# Reading a minibinder interface on maize IN2-1

The target is the GST N-terminal domain of protein IN2-1 from Zea mays.

Target sequence: GTTRLYICYFCPFAQRAWVTRNLKGLQDKMELVAIDLQDKPAWYKDKVYAQGTVPSLEHDSEVRGESLDLIRYIDSNFDGPA

The site spans a loop carrying Tyr9 and Phe10, a helical stretch from Gln15 to Leu23, and another bearing Ile71, Arg72 and Asp75. An 89-residue minibinder meets it mainly through its own first and fourth helices.

Starting binder: SIELLIDLLDGIFLPPGVKTKKAFRKNFKKMKRKFKKVEKKYPDEINVEDVDFDEFEEEFENLFGLDYIEQMRKVNEVLVRLIRRLARQ

The two are predicted to dock like this:
Amino acid sequence: GTTRLYICYFCPFAQRAWVTRNLKGLQDKMELVAIDLQDKPAWYKDKVYAQGTVPSLEHDSEVRGESLDLIRYIDSNFDGPA
Amino acid sequence: SIELLIDLLDGIFLPPGVKTKKAFRKNFKKMKRKFKKVEKKYPDEINVEDVDFDEFEEEFENLFGLDYIEQMRKVNEVLVRLIRRLARQ
């Protein structure tokens, strides 16, 4: 399946998930998708995450939010350094 | 450990588009203090003394004047290296 981490460049909460992805060496396995929260595409809420917030992680056909929960999820479900 | 990573990331706050070098230096000092507190909590996992914070501070200051989006990308890259150095990786 497709794995995508949705971020906003101006969001420190999204930065936490972004740093975690890079620390675990997942750049080739977890695609980074930038969302402009000031001009948010309609498809983000409609097809990705109904709450419309970032960060969110699309993995195994499910989408999860909340930056600290994502850090734990990434650690538990992807190979890489703790 | 994951708890170390969470505590390190919770204390990091380098907002994009820092307006002055003075404000940046204040944020960097706050981050250094947070890392020292994390070291007390995880003394066997983190080594603040082996990190050249002056070198990292200079790297962050060199990002000054970049477009906000590019600055944020570069900040991420520097933070990753800093965390790996703190964790002796």

All structures and binding outcomes here are computed predictions, with nothing measured. Each variant is built on and compared with the baseline, the best design so far.

## The binder's loop after helix 1 and the face of helix 4

Q: Would leucine 14 to tyrosine, with arginine 73 to lysine, tighten or loosen the grip on the target?

A: Tighten it, by prediction, and both swaps enter the baseline. Binder Leu14 has no steady partner, whereas tyrosine grazes target Gln15. Binder Arg73 hydrogen-bonds to target Tyr9 and rests on Trp18; lysine lies against both rings without that bond. This variant alone cannot say which swap helps.

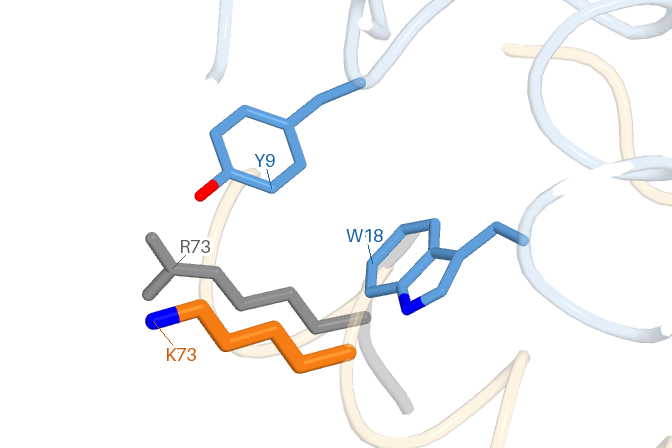
Arginine 73 to lysine beside target Tyr9 and Trp18, with the old side chain gray, the new one orange and target residues blue. In every panel, a dashed line is a polar contact in that particular model; the text goes by what most predictions agree on, which may be fewer bonds.

Q: Should we expect tyrosine 14 to serine, with tyrosine 68 to asparagine, to boost binding?

A: No, expect no real change, so the baseline stays. Serine brushes target Gln15 as tyrosine does, while binder Asn68 gives up the contact with target Phe10. Neither binder ring seems essential.

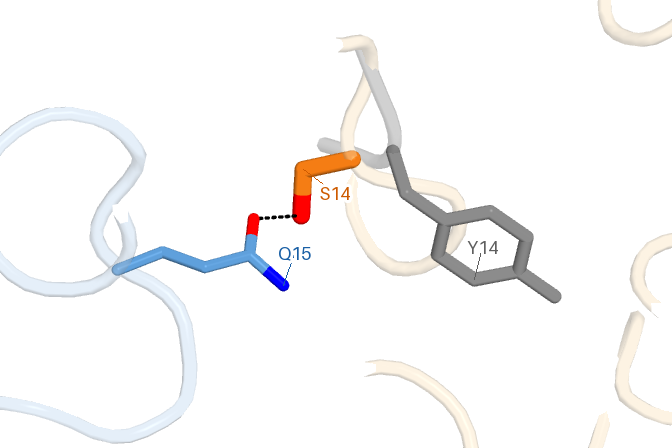
Tyrosine 14 to serine, beside target Gln15.

Q: Does glutamate 3 to arginine, with tyrosine 14 to aspartate, compromise recognition of the target?

A: No, predicted recognition is about the same, and the baseline stands. Reversing the charge at binder position 3 removes a salt bridge to target Arg72, while binder Asp14 settles against target Pro12. Either the bridge is worth little or the second swap offsets its loss.

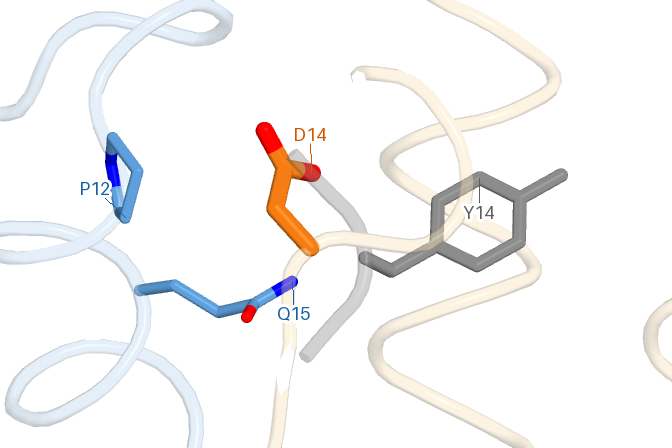
Tyrosine 14 to aspartate, near target Pro12 and Gln15.

Q: Would the lysine 73 to arginine variant bind less well than the baseline?

A: No, it is predicted to bind about as well, and lysine stays. Arginine keeps the contact with target Trp18 but leaves Tyr9, which binder Tyr68 now reaches. Since undoing this swap matters so little, the earlier gain probably comes from replacing binder Leu14, though the sparse contacts there do not show why.

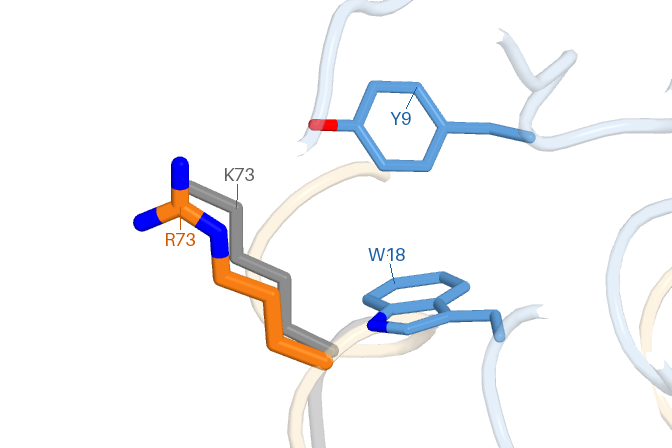
Lysine 73 to arginine, beside target Tyr9 and Trp18.

Q: Is tyrosine 68 to alanine, with leucine 79 to arginine, an improvement over the baseline?

A: Yes, a predicted improvement, and both swaps carry forward. Binder Ala68 still reaches target Phe10. Binder Leu79 lies against target Gln15 and Val19; arginine keeps the Val19 contact and hydrogen-bonds to Gln15. A long carbon stem with a polar tip plausibly suits this mixed patch, but the swaps are not tested separately.

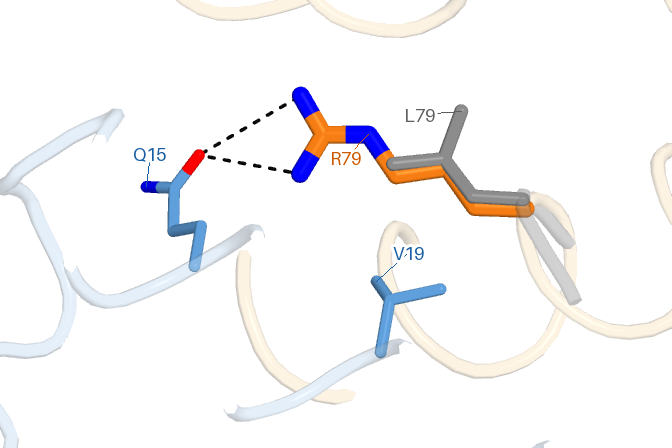
Leucine 79 to arginine, with target Gln15 and Val19.

## Hydrophobic contacts along both binder helices

Q: Is the variant with leucine 9 to phenylalanine and phenylalanine 13 to leucine a stronger binder than the baseline?

A: No, it is computed to be weaker and is set aside. Binder Phe9 meets the same target residues as leucine: Arg16, Val19 and Ile71. Binder Leu13 skims target Pro12, Gln15 and Arg16, where phenylalanine has no lasting contact. Meanwhile binder Ile6 shifts from target Arg72 to Leu68, and binder Arg79 leaves target Val19. The larger ring may disturb the fit, though either swap could be responsible.

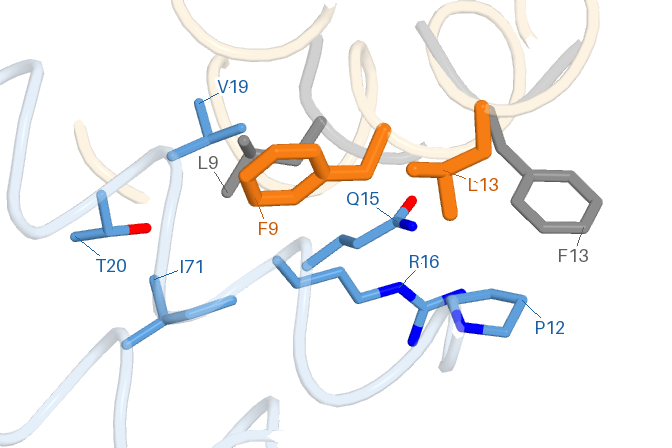
Leucine 9 to phenylalanine and phenylalanine 13 to leucine, among target Pro12, Gln15, Arg16, Val19 and Ile71.

Q: Would glutamate 3 to glutamine, with valine 80 to phenylalanine, tighten or loosen the grip?

A: Loosen it greatly, the prediction says, so neither is kept. In the baseline, binder Glu3 pairs with target Arg72 and binder Val80 sits against target Leu23. The variant cannot be placed reliably, leaving no new contacts to read. Because position 3 has already tolerated arginine, crowding by the ring at 80 is the likelier cause.

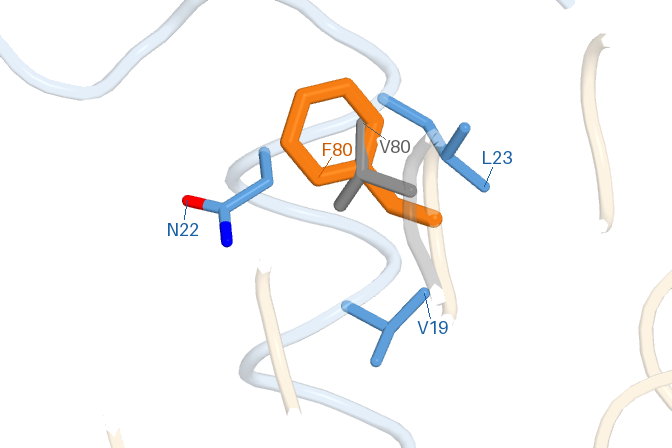
Valine 80 to phenylalanine, with target Val19, Asn22 and Leu23.

Q: Should we expect isoleucine 2 to tryptophan, with isoleucine 69 to valine, to boost binding?

A: No, expect much the same binding, and the baseline holds. Binder Ile2 spans target Ile71, Arg72 and Asp75, whereas tryptophan meets only Arg72. Binder Val69 retains both target Tyr9 and Phe10. New contacts elsewhere, including binder Met72 against target Trp18, may balance the losses.

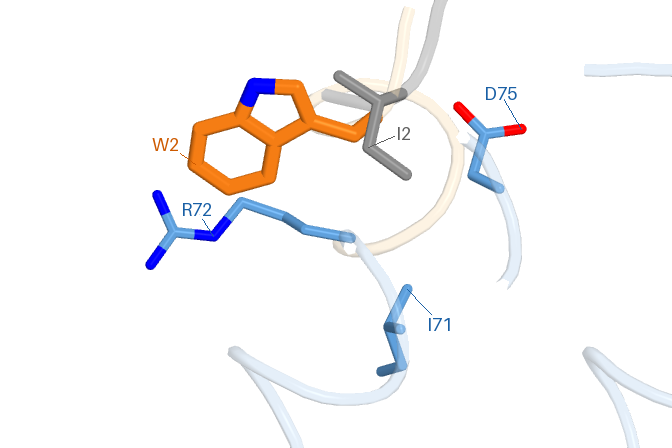
Isoleucine 2 to tryptophan, near target Ile71, Arg72 and Asp75.

Q: Does isoleucine 69 to methionine compromise recognition?

A: Yes, modelled recognition suffers, and isoleucine stays. It touches both target Tyr9 and Phe10, while methionine reaches only Tyr9. A new hydrogen bond from binder Asn76 to target Gln15 does not make up the difference. As valine also reaches both rings, this spot seems to prefer a compact, branched side chain to a flexible one.

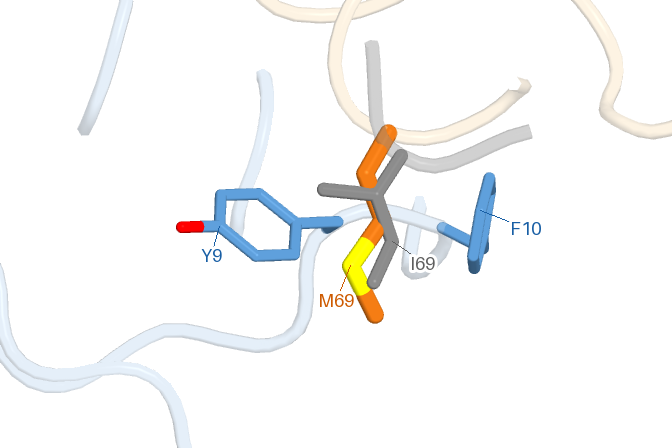
Isoleucine 69 to methionine, beside target Tyr9 and Phe10.

## Polar contacts and the ends of the binder

Q: Would the arginine 84 to histidine variant bind less well than the baseline?

A: Yes, less well by prediction, so arginine remains. Binder Arg84 hydrogen-bonds to the target backbone at Asn22 and Leu23; histidine merely leans on Leu23. Backbone carbonyls near a helix end often welcome hydrogen-bond donors, and histidine probably lacks the reach to serve them.

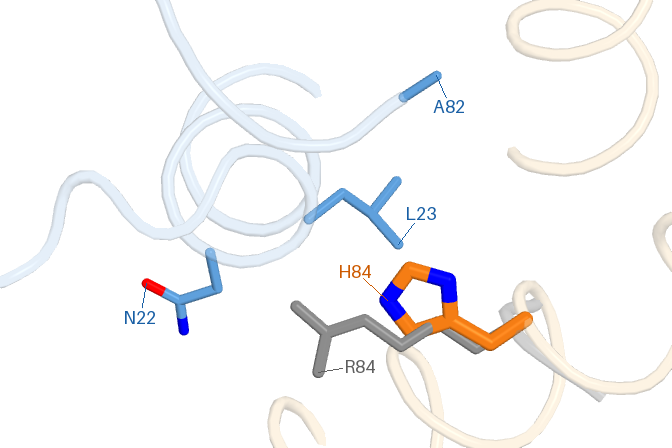
Arginine 84 to histidine, with target Asn22, Leu23 and Ala82.

Q: Is glutamate 3 to aspartate an improvement for binding?

A: No, it is computed to be on par, and glutamate stays. Aspartate keeps the charge but, one carbon shorter, loses the salt bridge to target Arg72, while binder Leu5 picks up target Ile71. Again the bridge looks dispensable, as ion pairs exposed to water often are.

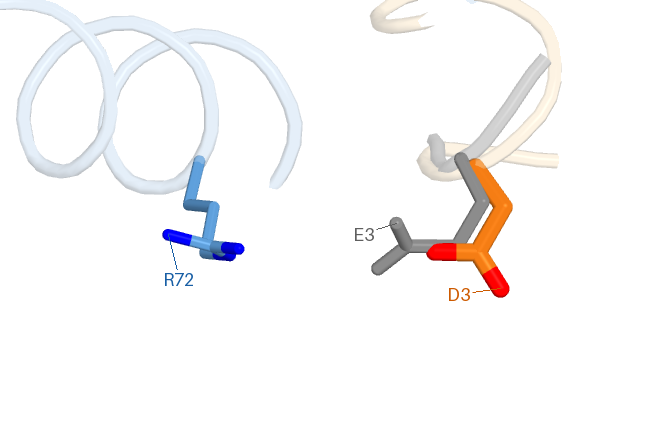
Glutamate 3 to aspartate, beside target Arg72.

Q: Does alanine 68 to tyrosine, with asparagine 76 to histidine, make a stronger binder?

A: No, a weaker one is predicted, and both are dropped. Either residue at binder position 68 touches target Phe10. Binder His76 keeps asparagine's contacts with target Trp18 and Val19 and adds a hydrogen bond to Trp18, but binder Arg84 loses its bond to the target's Leu23 backbone. Extra bulk at either position may shift the helix.

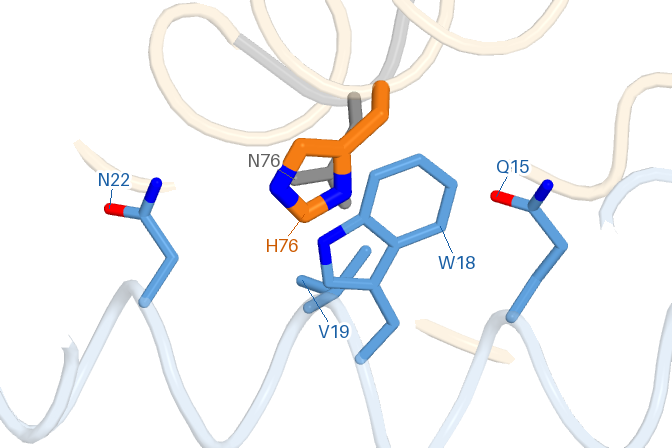
Asparagine 76 to histidine, among target Gln15, Trp18, Val19 and Asn22.

Q: Would alanine 87 to arginine tighten or loosen the grip?

A: Tighten it, as modelled, and this becomes the baseline. Binder Ala87, in the loop after helix 4, has no steady hold on the target. Arginine lies against target Ala82 and hydrogen-bonds to its backbone, and binder Met72 gains target Trp18. The longer side chain appears to add an anchor at the rim of the site.

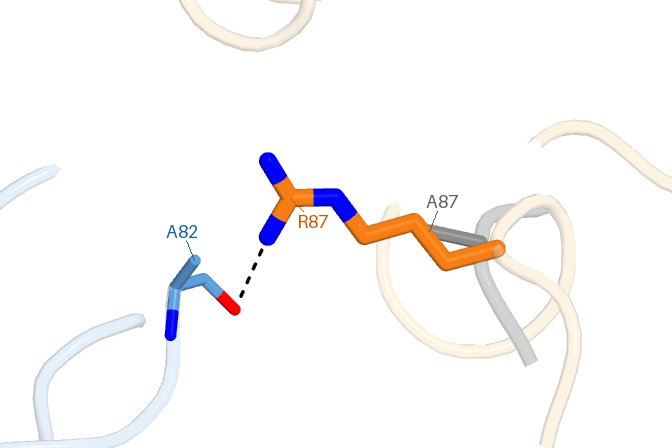
Alanine 87 to arginine, beside target Ala82.

## Around the target's Val19 and Leu23

Q: Should we expect leucine 5 to alanine, with isoleucine 83 to valine, to boost binding?

A: No, expect a steep decline; the baseline is unchanged. Binder Leu5 lightly touches target Thr20, Leu23 and Ile71, and alanine loses these contacts. Binder Val83 still meets target Leu23, but binder Arg79 slips off target Val19. Trimming both side chains may loosen the hydrophobic packing, although such modest contact changes do not fully explain so large a fall.

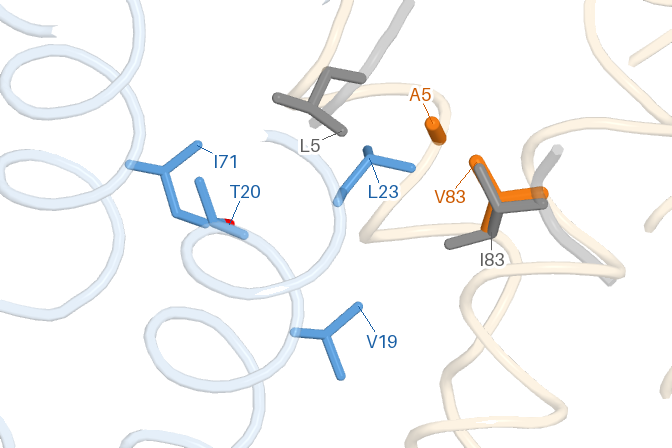
Isoleucine 83 to valine and leucine 5 to alanine, with target Val19, Thr20, Leu23 and Ile71.

Q: Does isoleucine 6 to glutamine, with leucine 9 to valine, compromise recognition?

A: Yes, predicted recognition worsens, and neither is kept. Binder Ile6 rests on target Leu68 and Arg72; glutamine instead lies by Arg16 and Val19, hydrogen-bonding to Thr20 and the Arg16 backbone. Binder Val9 loses leucine's hold on target Arg16, Val19 and Ile71. Binder Ile2 also moves to target Thr20 and Leu23, suggesting that helix 1 slides into a poorer position despite its new bonds.

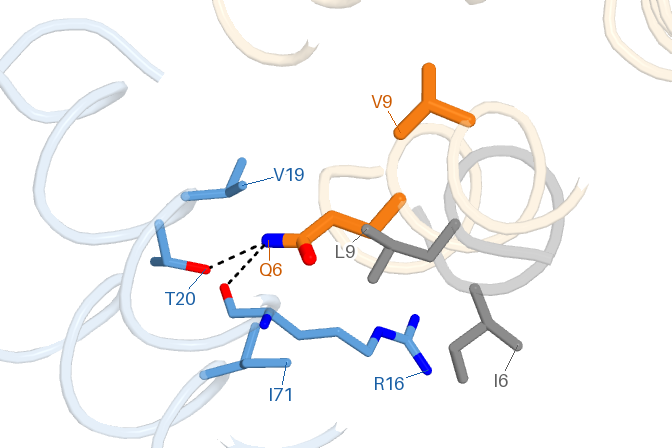
Isoleucine 6 to glutamine and leucine 9 to valine, with the old binder overlaid on the new pose, near target Arg16, Val19, Thr20 and Ile71.

Q: Would the variant with valine 80 to leucine and arginine 87 to lysine bind less well than the baseline?

A: Yes, it is expected to bind less well, so the baseline stays. Binder Leu80 touches target Asn22 and Leu23 as valine does. Binder Lys87 keeps the backbone bond to target Ala82 but no longer nestles against it. Along helix 4, binder Met72, Arg79 and Arg84 also lose contacts. A larger residue at 80 may nudge the helix away, but lysine could share the blame.

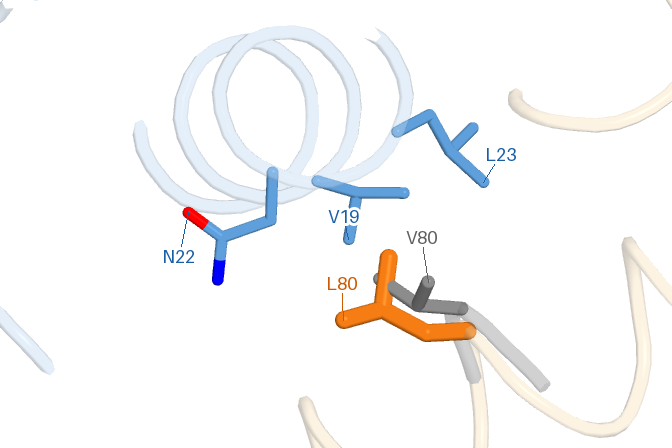
Valine 80 to leucine, with target Val19, Asn22 and Leu23.

## The whole interface

The best design carries leucine 14 to tyrosine, tyrosine 68 to alanine, arginine 73 to lysine, leucine 79 to arginine and alanine 87 to arginine. It is predicted to bind far better than the start, with a confidently modelled interface.

Final binder: SIELLIDLLDGIFYPPGVKTKKAFRKNFKKMKRKFKKVEKKYPDEINVEDVDFDEFEEEFENLFGLDAIEQMKKVNEVRVRLIRRLRRQ

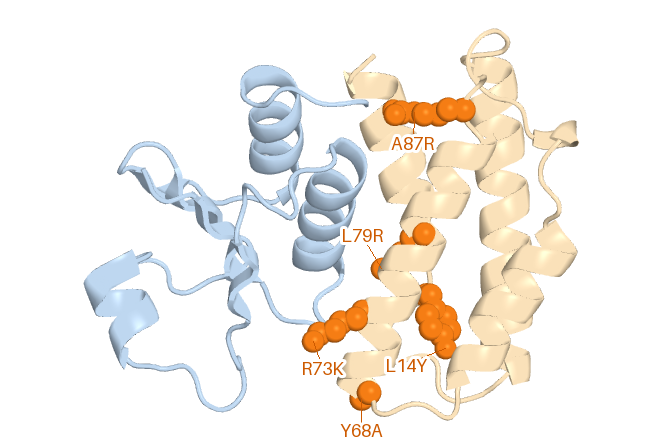
The final complex, with the target pale blue, the binder pale orange and side chains that differ from the start as orange spheres.

What does this target want? The predictions favor a closely fitted aliphatic core: binder Ile6 and Leu9 between the target's helices, Val80 and Ile83 on target Leu23, and isoleucine or valine at 69 against target Tyr9 and Phe10.

Around that core they favor long hydrogen-bond donors. The clearest cases are binder Arg84 and Arg87, which reach the target backbone; Arg79, facing target Gln15, is supported only together with binder Ala68. Binder position 73 accepts lysine or arginine, and positions 2, 3 and 14 appear permissive, though leucine seems less favored at 14.

They disfavor methionine at binder position 69 and histidine at 84. Paired swaps also caution against enlarging 80, resizing 9, making 6 polar, trimming 5 and 83 together, or enlarging 68 and 76 together. Here a new hydrogen bond seems to pay only when the surrounding fit survives.